Interviewer: The target is a bacterial type II toxin-antitoxin system RelE/ParE family toxin, with this sequence: MSYRAEYTPLFGSNLIRYAGLRGRIFRRVKRVLENPYHNTERLGHEPGQANLRGCRSARIDRNFRLVFVICEECRAVPECEYCFCEGLPDQTVVFLTVGTHERAYALRESEAEYDQ

The starting minibinder is: MTKEEAEAYLDEREEAIGPNAEAFYILIAYFLDGRGDDGEVFSEEDSEILIAVAERYVAEIEAQ

The two are predicted to dock like this:
């Protein structure tokens, strides 16, 4: 019954940055894959911040968040800018990043600016 | 698996895609999930060895 997982380069780079938290991160990843709608928060678009509509977050602990999309959900949200689900089946979760609350939710603006 | 076997596995991946830290970032996530990106299944011991070698490869790429 588990969802399948896909991962992004940003998620992997943060697994290196947060090496001491890998056990906690993947325990939460496993729970997300069991039911990504349970105990997860839909994200939105706050003014002046990255547009996270179509994404969800899950708490790892007080300060750390796991940010992901559920492919059947994010494909149904036209404003979702991080839907990396083209060609992927339903019941797939793409993990976008992990980080502190502050870094996890702000990353798109700084990375997009830097990549451009 | 041995360290040398893990190096051979990762060398094949690097040969196919070039020295690309992003590819190894993705593989580290798969290895922590206990598998490869092509559906391979790895024991916890093998995954730890693969992760260690992949992290070294990333460090070498980023130091250049």
């Amino acid at each position: 019954m588990s969802y399948r997982a896909e991962y992004t380069p940003l998620f992997g780079s943060n697994l290196i940055r947060y090496a001491g938290l890998r056990g906690r991160i993947f325990r939460r990843v496993k729970r997300v894959l069991e039911n990504p709608y349970h105990n997860t928060e839909r994200l939105g678009h706050e003014p002046g911040q990255a547009n996270l509509r179509g994404c969800r977050s899950a708490r790892i602990d007080r300060n750390f968040r796991l940010v992901f999309v559920i492919c059947e959900e994010c494909r149904a949200v036209p404003e979702c800018e991080y839907c990396f689900c083209e060609g992927l089946p339903d019941q797939t979760v793409v993990f976008l990043t992990v980080g502190t609350h502050e870094r996890a939710y702000a990353l798109r603006e700084s990375e997009a600016e830097y990549d451009q | 698996m041995t360290k040398e076997e893990a190096e051979a596995y990762l060398d094949e991946r690097e040969e196919a895609i070039g020295p690309n830290a992003e590819a190894f970032y993705i593989l580290i996530a798969y290895f922590l999930d206990g598998r490869g990106d092509d559906g391979e299944v790895f024991s916890e011991e093998d995954s730890e060895i693969l992760i260690a070698v992949a992290e070294r490869y990333v460090a070498e790429i980023e130091a250049q």

Designer: All structures and binding changes here are computed predictions, not measurements.

Interviewer: Does p.Ala29Val, in the binder's second helix, push predicted affinity up or down?

Designer: Down. Ala29 sits against the target's Tyr7 and Phe11, and with valine the binder has no reliable placement. The space beside those rings may be too tight for a branched side chain.

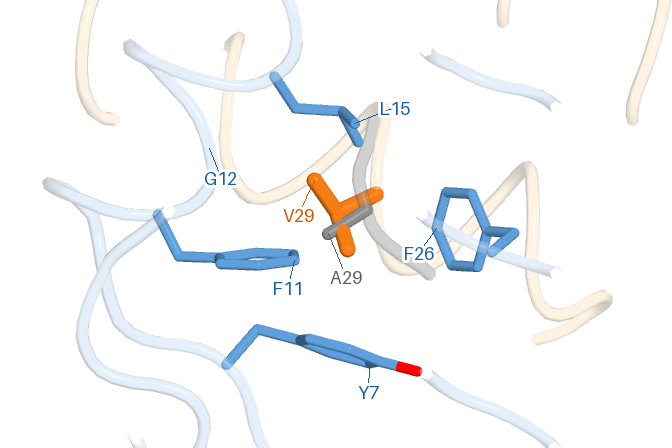
Close-up of p.Ala29Val near target Tyr7 and Phe11, with the old side chain gray, the new one orange and target residues blue. Dashes in these pictures mark polar contacts in a single prediction; the text counts only contacts that most of the models share.

Interviewer: Tell me whether the p.Glu55Lys mutant, altered in the third helix, gains or loses predicted affinity.

Designer: It loses affinity. Glu55 forms a salt bridge with the target's Arg22. Lysine reverses the charge, probably turning attraction into repulsion, and the modelled complex becomes uncertain.

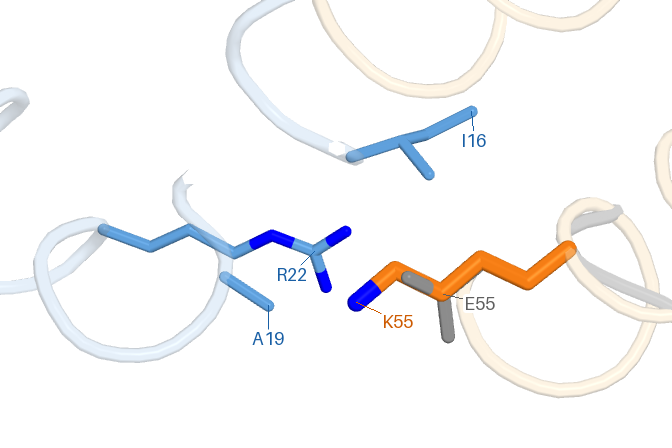
p.Glu55Lys overlaid on the earlier pose, with target Ile16, Ala19 and Arg22.

Interviewer: After p.Leu32Lys, in the second helix, is predicted binding worse than for the best design so far?

Designer: Yes, it is worse. Leu32 rests against the target's Leu15, Arg22 and Phe26. The mutant has no dependable fit, plausibly because lysine brings positive charge onto a greasy patch beside an arginine.

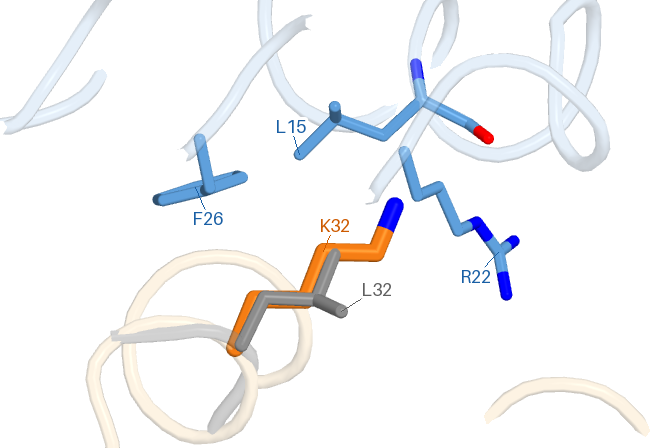
p.Leu32Lys overlaid on the earlier pose, with target Leu15, Arg22 and Phe26.

Interviewer: I'd welcome your opinion on whether p.Glu22Met, earlier in that helix, moves predicted affinity up or down.

Designer: Down. The binder's Glu22 touches the target's Pro9. Methionine might seem a natural partner for a proline ring, yet the binding arrangement becomes doubtful. That contact alone doesn't explain the loss.

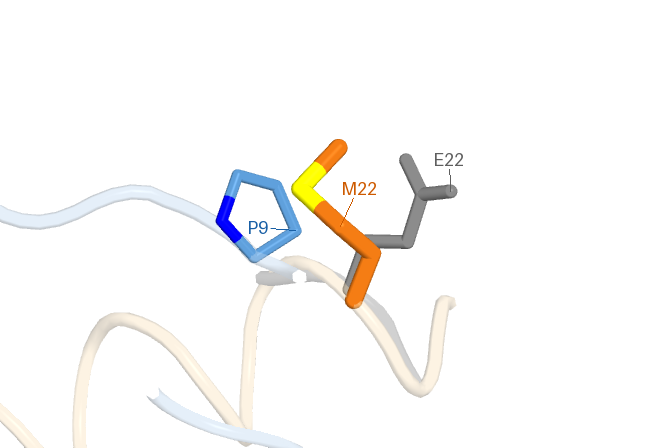
p.Glu22Met overlaid on the earlier pose, with target Pro9.

Interviewer: Is the p.Leu32Asp mutant expected to gain or lose affinity?

Designer: To lose it. Aspartate could in principle attract the target's Arg22, but no convincing complex emerges. As lysine also fares poorly, I infer that charge of either sign is costly beside the target's Leu15 and Phe26, where it would be partly shielded from water.

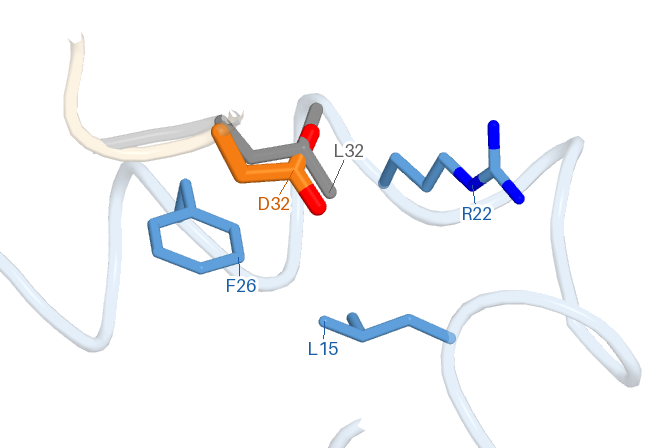
p.Leu32Asp overlaid on the earlier pose, with target Leu15, Arg22 and Phe26.

Interviewer: Does p.Tyr25Glu, also in the second helix, make for a worse binder in the prediction?

Designer: Yes, it binds worse. Tyr25 spreads across the target's Pro9, Gly12, Ser13 and Ile16. Glycine leaves room for a flat ring to lie close, and glutamate probably cannot cover that surface. The mutant's position on the target is unresolved.

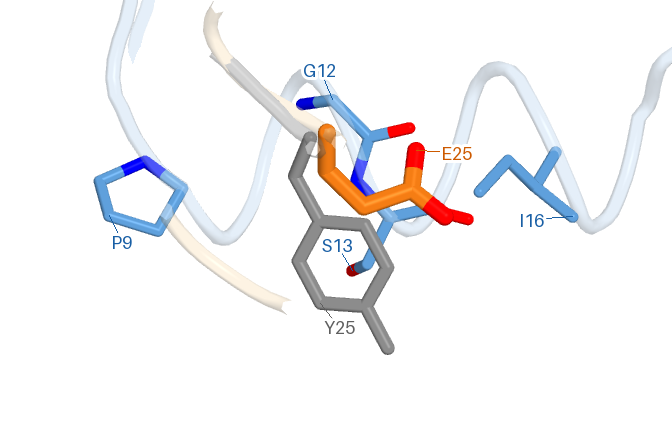
p.Tyr25Glu overlaid on the earlier pose, with target Pro9, Gly12, Ser13 and Ile16.

Interviewer: Which way does p.Ile51Glu, in the third helix, push predicted affinity?

Designer: Down. Ile51 only grazes the target's Arg22. Glutamate could offer that arginine a partner, but the modelled fit becomes unreliable instead. So faint an original contact says little about why.

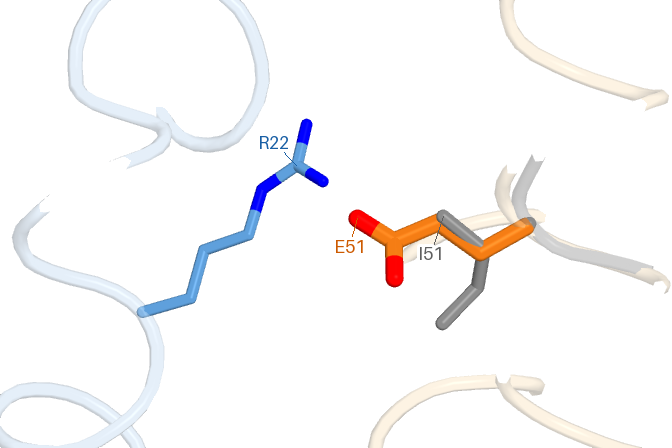
p.Ile51Glu overlaid on the earlier pose, with target Arg22.

Interviewer: And does the p.Ile51Arg mutant gain or lose predicted affinity?

Designer: It loses affinity, with no trustworthy placement. Repulsion from the target's Arg22 would not explain the glutamate result, so perhaps isoleucine's nonpolar bulk helps hold the binder's helices together. The starting design remains the best design so far.

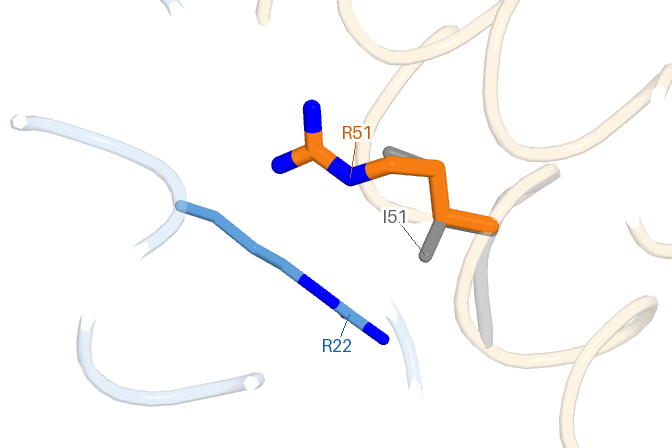
p.Ile51Arg overlaid on the earlier pose, with target Arg22.

Interviewer: Is the binder predicted to be worse after p.Glu22Asp?

Designer: No, it binds better, and this becomes the best design so far. Aspartate keeps the negative charge on a side chain one carbon shorter, and touches the target's Pro9 just as glutamate does. It may sit more comfortably there, but the contacts don't reveal the cause.

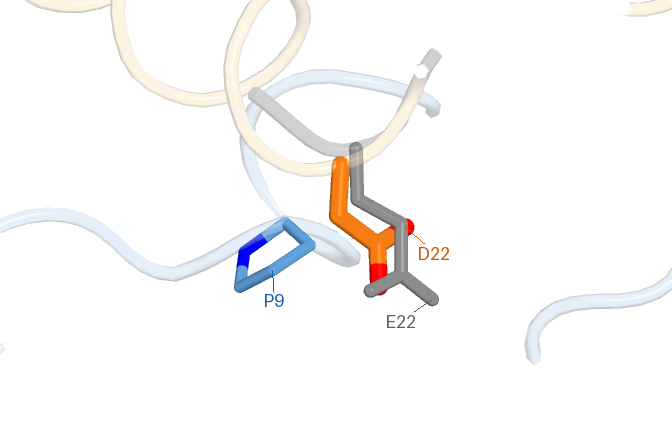
Close-up of p.Glu22Asp with target Pro9.

Interviewer: With Asp22 carried forward, does p.Asp33Val, in the second helix, send predicted affinity up or down?

Designer: Down. Asp33 hydrogen-bonds to the target's Tyr7 and lies against both Tyr7 and Phe26. Valine cannot make that bond and keeps only Phe26. Elsewhere, the binder's Ile28 now reaches target Leu15, and its Glu55 reaches target Ile16, but these apparently don't compensate.

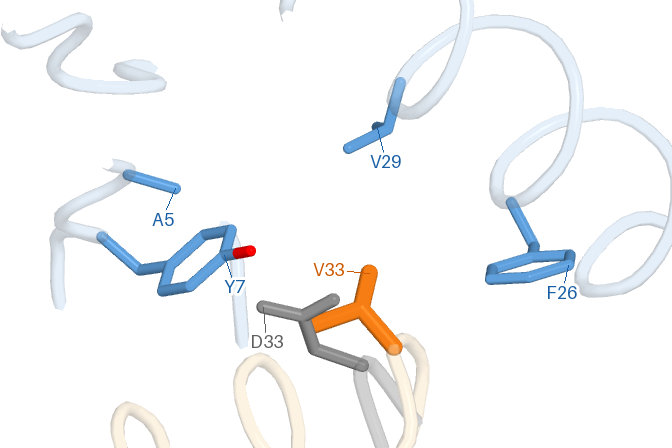
Close-up of p.Asp33Val with target Ala5, Tyr7, Phe26 and Val29.

Interviewer: Tell me whether the p.Asp22Val mutant is modelled to gain or lose affinity.

Designer: It loses a great deal. Aspartate's contact with the target's Pro9 gives way to an uncertain complex. Both valine and methionine remove the negative charge, which suggests that it matters, although no charged partner is evident.

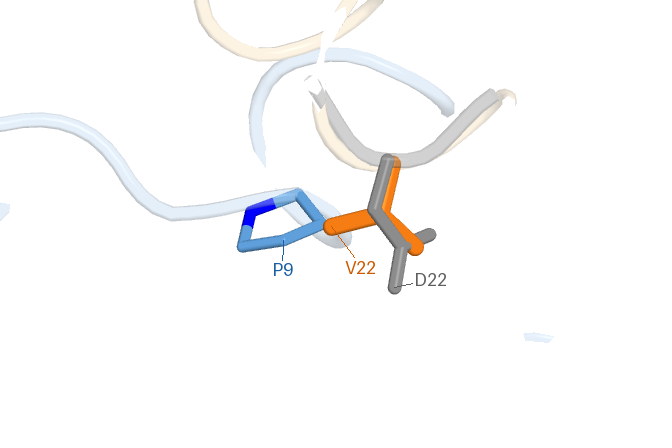
p.Asp22Val overlaid on the earlier pose, with target Pro9.

Interviewer: Is predicted binding worse after p.Ala29Met than for the best design so far?

Designer: Yes, far worse, and the binder finds no credible seat. Methionine is flexible and unbranched, so with valine also losing, size looks like the problem. Alanine probably lets the helix nestle against the target's Tyr7 and Phe11.

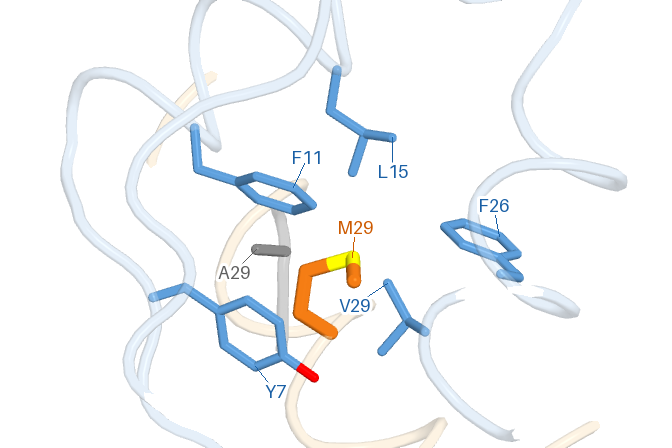
Close-up of p.Ala29Met with target Tyr7, Phe11, Leu15, Phe26 and Val29.

Interviewer: What is your view of p.Glu55Arg: predicted affinity up or down?

Designer: Sharply down. It replaces the salt-bridge partner of the target's Arg22 with another arginine, and the placement becomes doubtful. Together with lysine, this suggests that positive charge is unwelcome here, without showing that the bridge itself is essential.

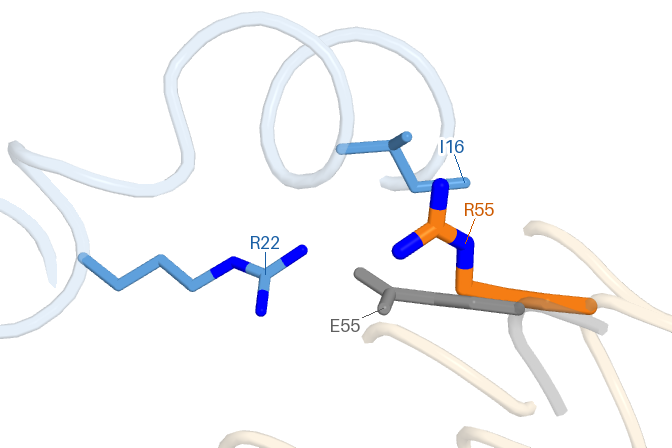
Close-up of p.Glu55Arg with target Ile16 and Arg22.

Interviewer: Does the p.Asp22Lys mutant gain or lose predicted affinity?

Designer: It loses heavily, with no settled arrangement against the target. Lysine puts a long, positive side chain where aspartate meets the target's Pro9. The pattern favors an acid, though the proline contact cannot tell us why.

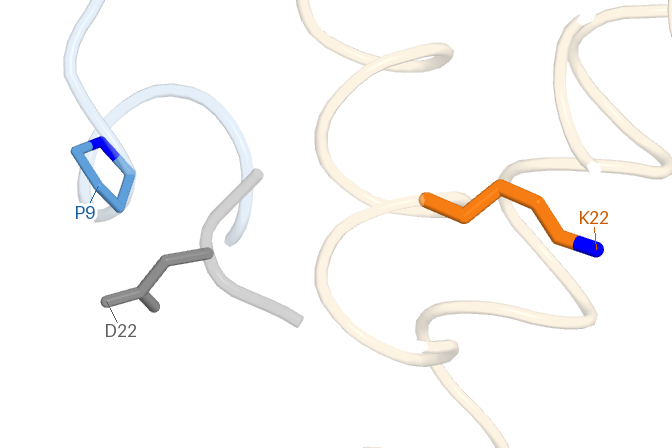
p.Asp22Lys overlaid on the earlier pose, with target Pro9.

Interviewer: Would p.Ile26Asn, in the second helix, be expected to make a worse binder?

Designer: Yes, it is predicted to bind worse. Asparagine keeps isoleucine's contacts with the target's Thr8 and Pro9, and the binder's Tyr30 even gains a hydrogen bond to the backbone of target Tyr7. Presumably a polar amide suits this spot less well than a hydrocarbon, despite touching the same residues.

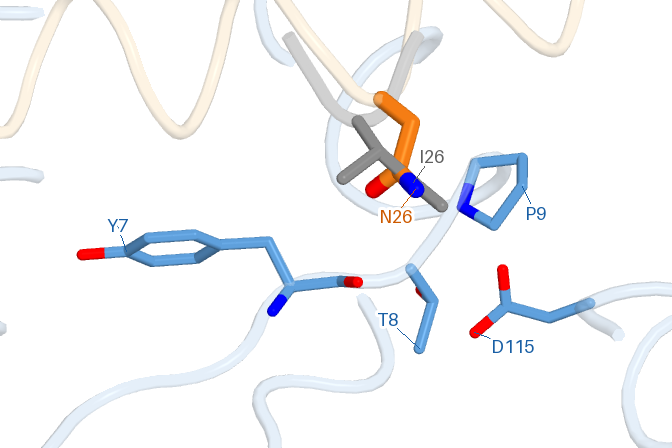
Close-up of p.Ile26Asn with target Tyr7, Thr8, Pro9 and Asp115.

Interviewer: Does p.Asp33Glu move predicted affinity up or down?

Designer: Up, making this the best design so far. Glutamate preserves the hydrogen bond to the target's Tyr7 and the contacts with Tyr7 and Phe26. The partners are unchanged, so I can only infer that the extra carbon eases the reach, or that glutamate's greater liking for helices helps.

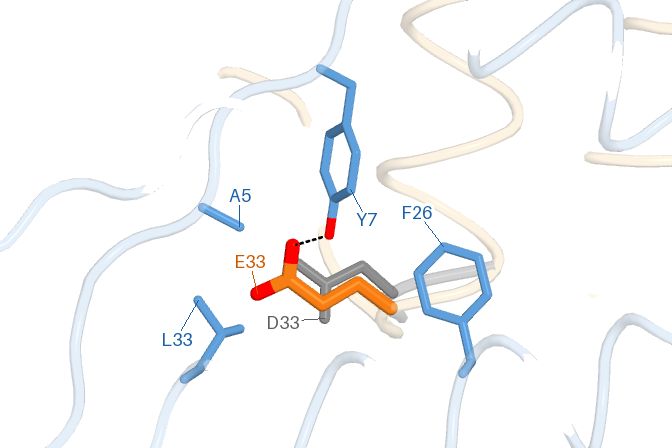
Close-up of p.Asp33Glu with target Ala5, Tyr7, Phe26 and Leu33.

Interviewer: With Asp22 and Glu33 in place, does the p.Leu32Arg mutant gain or lose predicted affinity?

Designer: It loses a lot, and the complex is no longer well defined. Arginine would bring bulk and charge to leucine's place among the target's Leu15, Arg22 and Phe26. As with lysine and aspartate, charge seems a poor match for this patch.

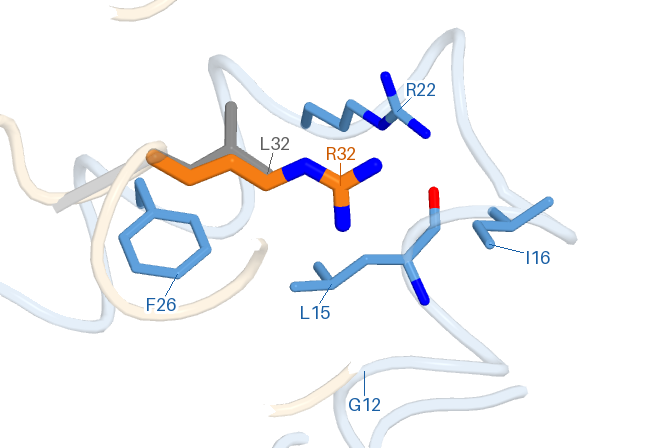
p.Leu32Arg overlaid on the earlier pose, with target Gly12, Leu15, Ile16, Arg22 and Phe26.

Interviewer: After p.Leu32Ala, is predicted binding worse than for the best design so far?

Designer: No, it is better, and the mutation is kept. Alanine gives up the target's Leu15 but still touches Arg22 and Phe26. The binder's Ile51 now rests against target Arg22, while Glu55 loses its salt bridge to that arginine and meets target Ile16. A smaller, still uncharged side chain may let the neighboring residues settle more snugly.

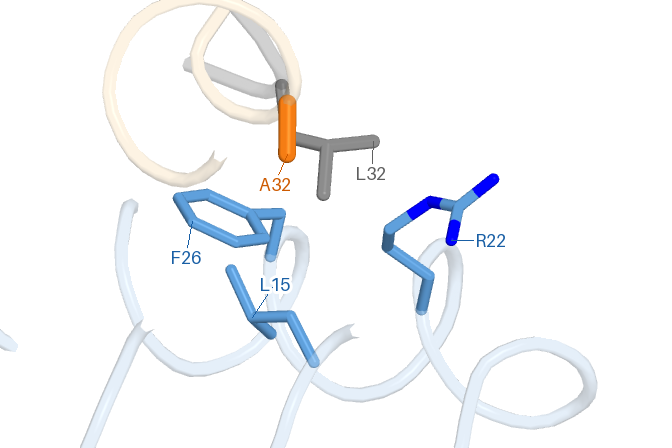
Close-up of p.Leu32Ala with target Leu15, Arg22 and Phe26.

Interviewer: Which design is best overall?

Designer: The one combining p.Glu22Asp, p.Leu32Ala and p.Asp33Glu. It is predicted to bind far better than the starting design, with a confidently modelled interface. Its sequence is: MTKEEAEAYLDEREEAIGPNADAFYILIAYFAEGRGDDGEVFSEEDSEILIAVAERYVAEIEAQ

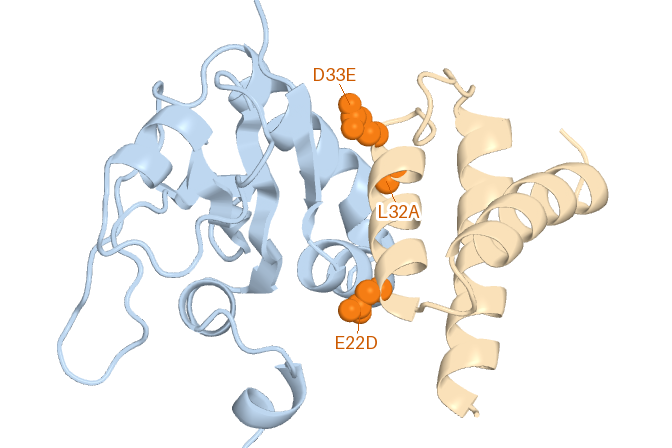
The whole final complex, with the target pale blue, the binder pale orange and side chains that differ from the start as orange spheres.

Interviewer: What does this target want from a binder?

Designer: The predictions favor a closely fitting second helix. That means a broad ring at binder position 25, over the target's Pro9, Gly12, Ser13 and Ile16, and a nonpolar side chain at 26, against Thr8 and Pro9. Small alanines suit position 29, facing the target's Tyr7 and Phe11, and position 32, facing Arg22 and Phe26. Acids are favored on either side: aspartate at 22, beside the target's Pro9, and glutamate at 33, hydrogen-bonded to its Tyr7.

In the third helix, Ile51 and Glu55 fare better than their tested replacements, and Glu48 forms the final design's salt bridge with target Arg22. Like Glu48, several other contacts are untested by mutation: the binder's Ile28 touches target Ile16, Tyr30 hydrogen-bonds to target Glu6, and Arg35 bonds to the backbone of target Ala5, though close to the like charge of target Arg4.

The predictions argue against bulk at binder position 29, charge at 32 or 51, positive charge at 55, replacing Tyr25 or Ile26 with the polar residues tried, and giving up the acid at 22 or 33.